Interviewer: The starting design is an 84-residue minibinder: SEERLEEVTELAAELIELLKAEAADAPFGRFYFEALEREFEEAKARGMSREELREILDYLASYVQEMDPDKRRELEEIMRKFDQ

Its target is a DUF4242 domain-containing protein from Pseudomonadota: MKTAFHPLRTLAVAALCALTLSGTALARDIGDTTSTNHRYVIQRSFPKGALDGLDAATKAKVNQTNARFGVKWLMSFANGDKTKTFCVYEGPTEAAIREAAKANHLPVDSITEVPVTLDAH

How does the binder sit?

Designer: Mainly on its second and third helices. Binder Phe28 lies among target Phe46, Leu51, Leu54 and Leu106, while binder Tyr32 and Tyr59 cover the target loop at Phe46 and Pro47. Binder Tyr63 hydrogen-bonds to target His105, and binder Glu66 forms a salt bridge with target Arg98. All structures and outcomes here are predictions from a structural model, plausible but unmeasured.

Interviewer: How does Arg38Tyr, in the binder's second helix, affect recognition of the target?

Designer: Predicted recognition suffers. Arg38 only grazes target Lys48 and Gly49, and tyrosine finds no lasting contact, although binder Met67 now meets target Lys102. These small changes don't explain the decline. The starting sequence remains the working design.

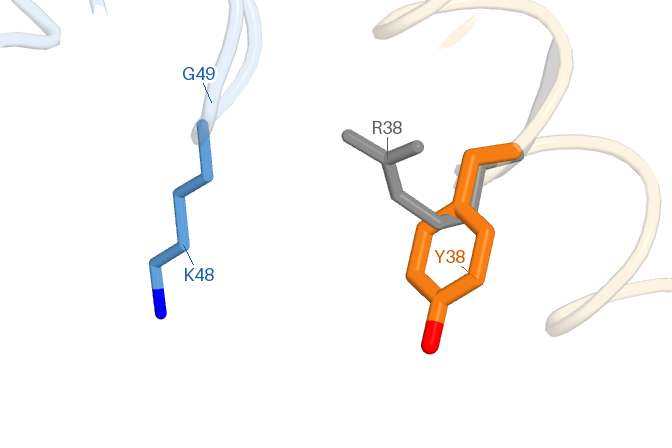
Arg38Tyr beside target Lys48 and Gly49, with the old side chain gray, the new one orange and target residues blue. Each close-up shows one of several predicted models, with close polar atoms joined by dashes; a bond that most other predictions lack is treated as absent in the text.

Interviewer: Does Phe28Leu, early in that helix, give the target a stronger partner?

Designer: Yes, a stronger one in the model. Leucine keeps target Leu54 and Leu106 but trades Phe46 and Leu51 for Thr58 and Val62. Binder Pro27 also reaches target Thr58 and leaves Asn104, while binder Phe31 loses Thr58. A smaller, nonaromatic side chain may fit this hydrophobic patch more comfortably. Leu28 enters the working design.

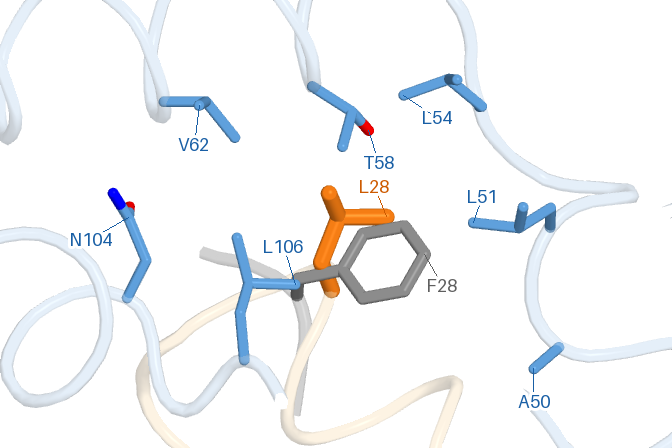
Phe28Leu among target Leu51, Leu54, Thr58, Val62 and Leu106.

Interviewer: Will the target be bound less tightly after Phe31Asn, a turn further along?

Designer: No, about equally tightly, by prediction. The ring rests on target Gly53, whereas asparagine only skims Ala50 and Gly53. That suggests the ring contributes little. The working design keeps Phe31.

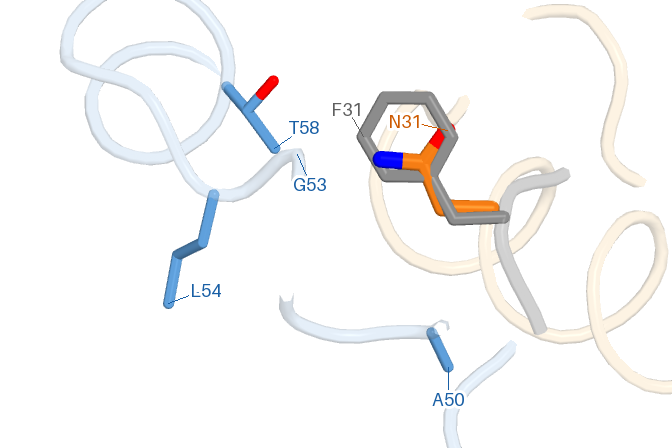
Phe31Asn near target Ala50, Gly53, Leu54 and Thr58.

Interviewer: Where does Tyr32Ala/Leu36His, also in the second helix, stand relative to the working design?

Designer: Far behind in predicted binding. Tyr32 spans target Phe46, Pro47 and Pro107, but alanine reaches only Phe46. His36 still touches target Pro47, as leucine does. Binder Ser62 and Tyr63 also lose their hydrogen bonds to target Asp109 and His105. Aromatic rings pack well against prolines, so removing one that bridges two target loops is a plausible cause, though the mutations' effects can't be separated. Neither is kept.

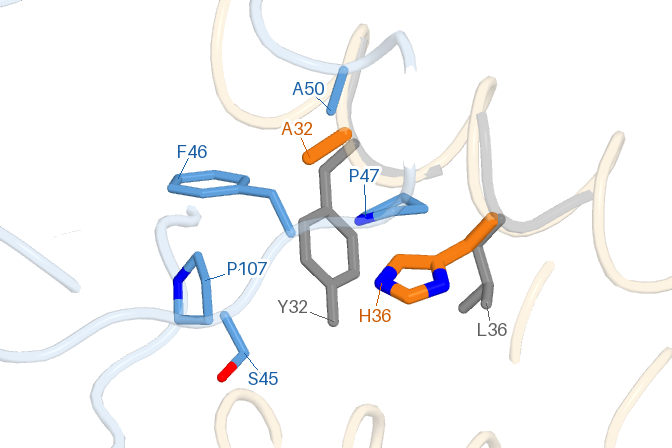
Tyr32Ala/Leu36His with target Phe46, Pro47 and Pro107.

Interviewer: Is it true that Leu28Met/Tyr59Leu leaves binding unaffected?

Designer: No, binding is expected to rise. Met28 retains target Thr58 and Leu106 while giving up Leu54 and Val62, and binder Phe31 regains target Thr58. In the third helix, Leu59 covers target Ser45, Phe46 and Pro47 like tyrosine, but without the hydrogen bond to the Phe46 backbone. Nonpolar packing may be enough there. Neither mutation can take the credit alone, and both join the working design.

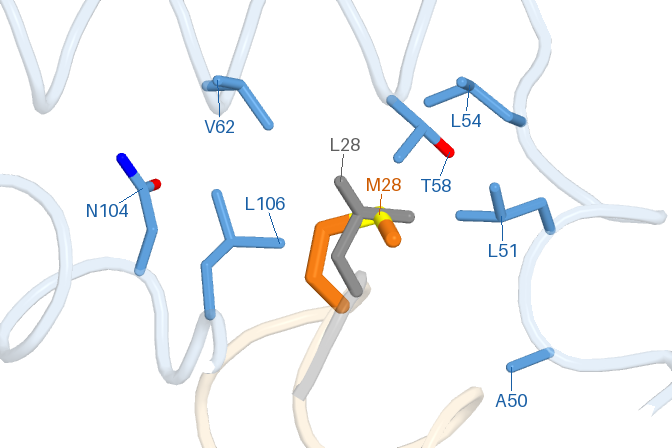
Leu28Met among target Leu54, Thr58, Val62 and Leu106.

Interviewer: What does Ala26Ser, in the loop before the binder's second helix, do to recognition?

Designer: Modelled recognition looks essentially the same. Serine stays against target His105 and adds a hydrogen bond to the Asn104 backbone, while binder Met28 reaches target Val62. The new bond may merely replace one to water. Ala26 stays.

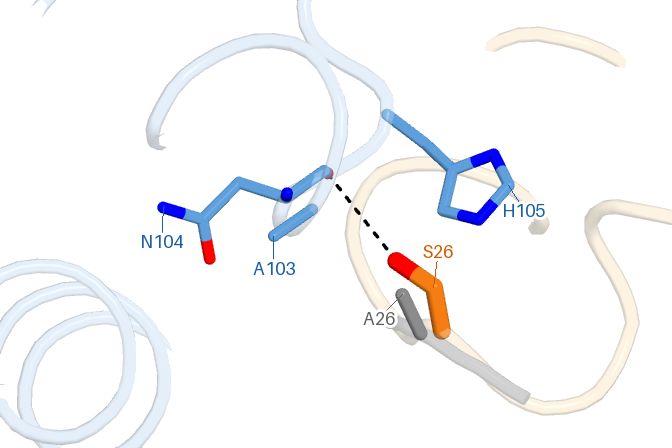
Ala26Ser beside target Ala103, Asn104 and His105.

Interviewer: Does Glu66Asn, in the loop after the third helix, make the binder a stronger partner?

Designer: Yes, it is predicted to be stronger. Glutamate has the salt bridge to target Arg98 and a backbone hydrogen bond with Lys102. Asparagine gives those up, hydrogen-bonds to both the side chain and backbone of Arg98, and lies against Arg98 and Val108. Binder Gln65 also settles onto target Asp109. The shorter, neutral amide seems to allow a closer fit that outweighs the charge pair. Asn66 is carried forward.

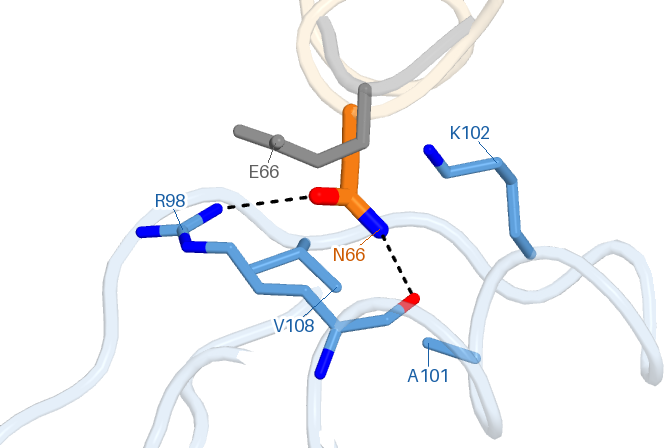
Glu66Asn with target Arg98, Ala101, Lys102 and Val108.

Interviewer: Is the target held less tightly after Glu39Leu, in the second helix?

Designer: No, about as tightly in the model. Glutamate brushes target Pro47 and Lys48, and leucine brushes only Pro47. Binder Glu22 and Asp25 gain hydrogen bonds with target His105, to no evident benefit. The mutation is set aside.

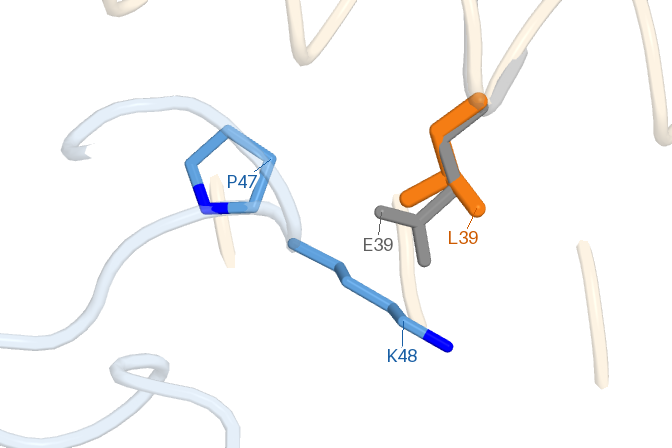
Glu39Leu near target Pro47 and Lys48.

Interviewer: With Asn66 in place, where does Ala26Ser stand?

Designer: Level with the working design in computed binding. Ala26 now only skirts target Ala103, Asn104 and His105. Serine sits against His105 and again bonds to the Asn104 backbone, but the closer contact brings no advantage and isn't adopted.

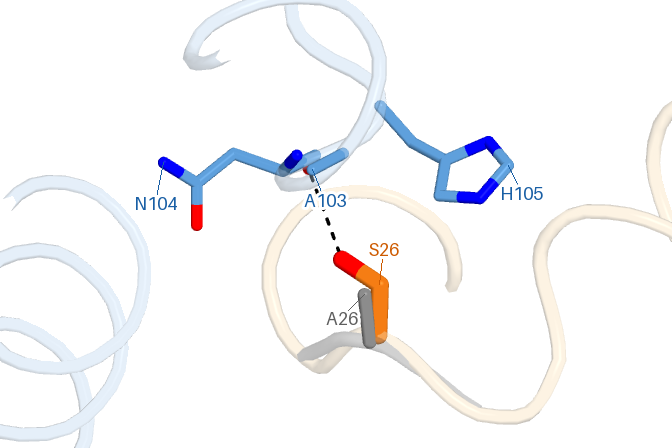
Ala26Ser alongside target Ala103, Asn104 and His105.

Interviewer: Would Phe31Asn leave binding unaffected in the present working design?

Designer: Yes, essentially unaffected, the model suggests. Phe31 now rests on both target Gly53 and Thr58, and asparagine makes only glancing contact there. Even this broader packing appears dispensable, but with nothing gained, Phe31 remains.

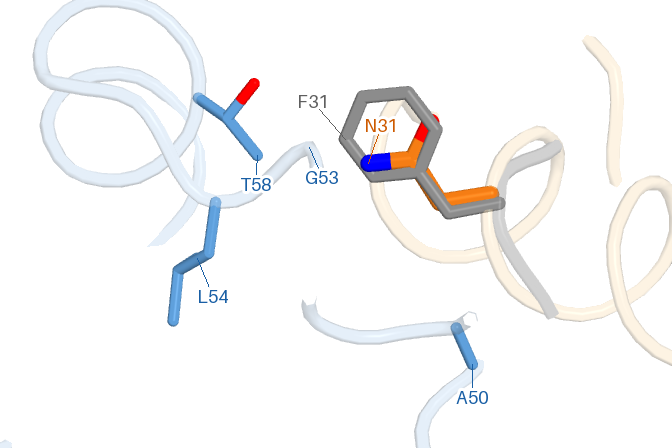
Phe31Asn beside target Ala50, Gly53, Leu54 and Thr58.

Interviewer: How does recognition respond to Glu39Tyr?

Designer: It is predicted to stay much the same. The faint contacts with target Pro47 and Lys48 disappear, and the larger ring finds no stable partner. The working design is unchanged.

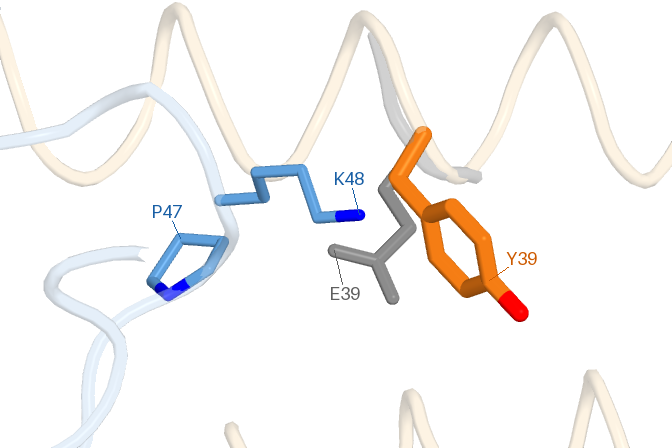
Glu39Tyr near target Pro47 and Lys48.

Interviewer: Does Leu36Met/Tyr63Ala offer the target a stronger partner?

Designer: No, a weaker one, by prediction. Met36 preserves the contact with target Pro47. In the third helix, alanine loses tyrosine's packing and hydrogen bond with target His105 and scarcely reaches Pro107. Binder Met67 also comes off target Lys102 and His105, and binder Gln65 stops packing against target Asp109, though it bonds to Arg98. The contacts point toward position 63, but this pair doesn't isolate it. Both mutations are dropped.

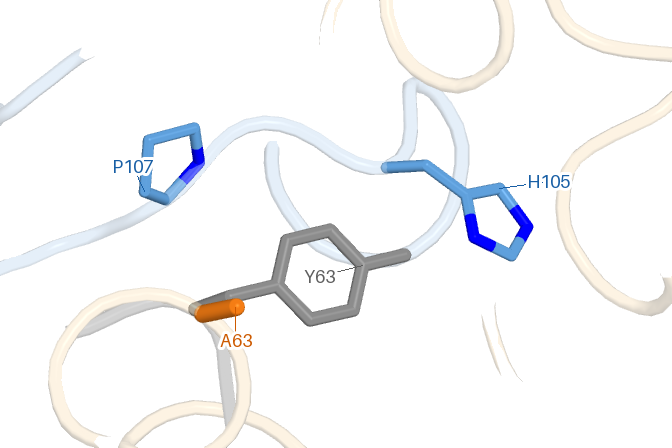
Tyr63Ala with target His105 and Pro107.

Interviewer: Will Glu22Asp, in the first helix, loosen the binder's hold?

Designer: No, the expected hold is about equal. Glu22 hardly meets target His105, while Asp22 makes a backbone hydrogen bond with it. Such a bond also appears with glutamate in other designs, so it probably owes little to the side chain. Glu22 stays.

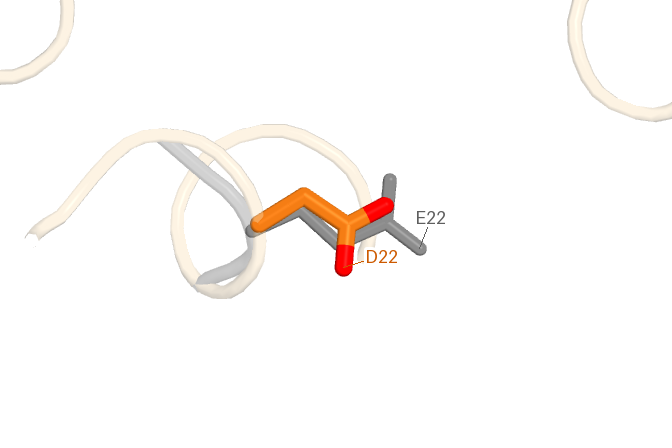
Glu22Asp, with no target residue close enough to be drawn.

Interviewer: Where does Ala26Tyr stand against the working design?

Designer: Level in predicted binding. The ring turns a light touch on target His105 into packing. Binder Met28 reaches target Val62, and binder Asp68 forms a salt bridge with target Lys102. This loop position seems to have room for bulk without rewarding it, and alanine is retained.

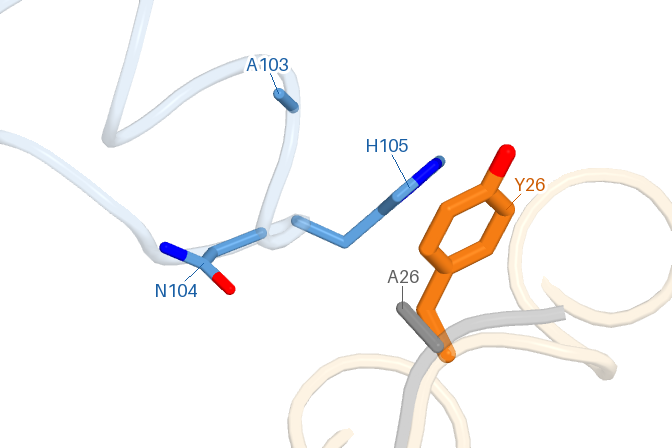
Ala26Tyr beside target Ala103, Asn104 and His105.

Interviewer: Is binding unaffected by Tyr63Glu?

Designer: No, modelled binding drops sharply. Glutamate still hydrogen-bonds to target His105, but the ring's packing is gone and the binder shifts position. Binder Pro27 and Met28 leave target Thr58 for other neighbours, and binder Leu59 loses target Ser45. A hydrogen bond alone apparently can't replace an aromatic face against histidine, and placing a charge in the interface may add a cost. Tyr63 stays.

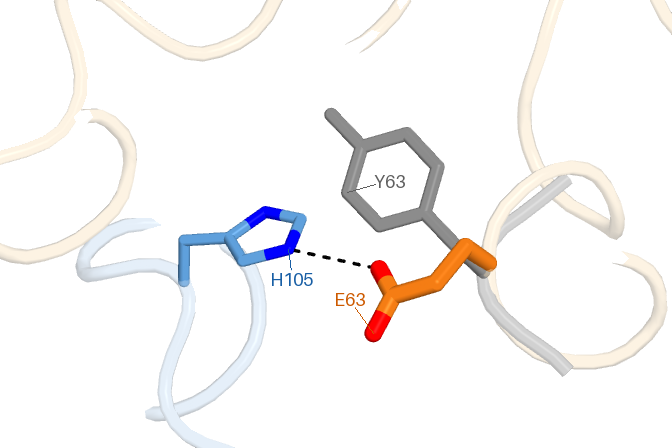
Tyr63Glu at target His105, with the old binder laid onto the new pose.

Interviewer: What is the effect of Glu39Met on recognition?

Designer: Essentially none is predicted. Methionine loses the slight contact with target Lys48 and only grazes Pro47, so this position probably lies too far out to matter. The mutation isn't kept.

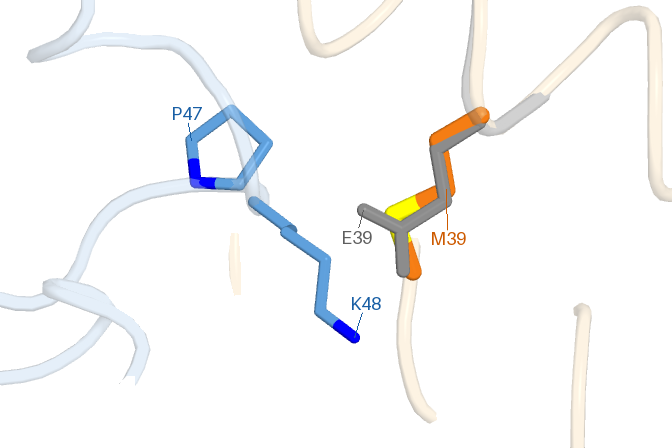
Glu39Met near target Pro47 and Lys48.

Interviewer: Does the target get a stronger partner with Ala26Ser/Tyr63Val?

Designer: No, the model gives it a weaker one. Ser26 again bonds to the backbone of target Asn104. Val63 leans on target Pro107 and leaves His105, while binder Gln65 and Met67 lose their packing, although binder Ser62 gains a backbone bond with target Val108. Since Ala26Ser alone is neutral, valine is the likely cause, presumably being too short to do tyrosine's job. Neither is carried forward.

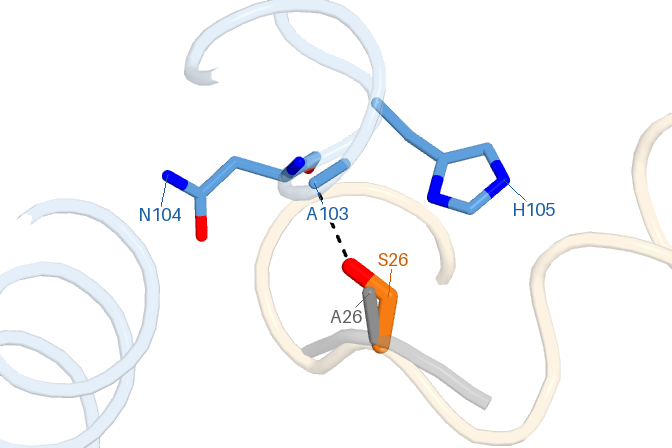
Ala26Ser with target Ala103, Asn104 and His105.

Interviewer: Which design comes out best overall?

Designer: The one carrying Phe28Met/Tyr59Leu/Glu66Asn. Its predicted binding is far better than the starting design's, and its interface is modelled with confidence. Its sequence is: SEERLEEVTELAAELIELLKAEAADAPMGRFYFEALEREFEEAKARGMSREELREILDLLASYVQNMDPDKRRELEEIMRKFDQ

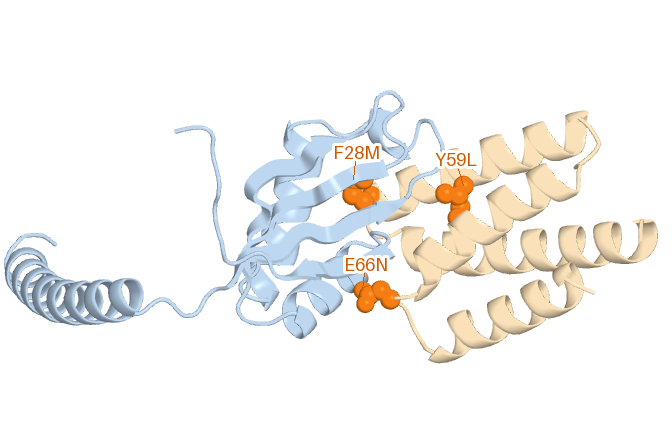
The whole final complex, with the target pale blue, the binder pale orange and the side chains that differ from the start as orange spheres.

Interviewer: What does this target want from a binder?

Designer: The predictions favor tyrosine at binder position 63, both packing against and hydrogen-bonding to target His105. Every design that replaces it falls behind. They also favor keeping binder Tyr32 across target Phe46, Pro47 and Pro107, with binder Leu36 beside it, though that evidence comes from a double mutation.

At binder position 28, they favor a nonaromatic hydrophobic side chain facing target Thr58 and Leu106. Leucine beats phenylalanine, and methionine does better still when paired with binder Leu59 over target Ser45, Phe46 and Pro47. At binder position 66, they prefer a short amide that engages target Arg98 and Val108 to a salt-bridging glutamate.

The changes to avoid are small or charged replacements for Tyr63, the Tyr32Ala/Leu36His pair, and Arg38Tyr, whose cost is unexplained. The substitutions at binder positions 22, 26, 31 and 39 make little predicted difference, even when they add a hydrogen bond, so an extra contact at the rim is not in itself a sign of a better design.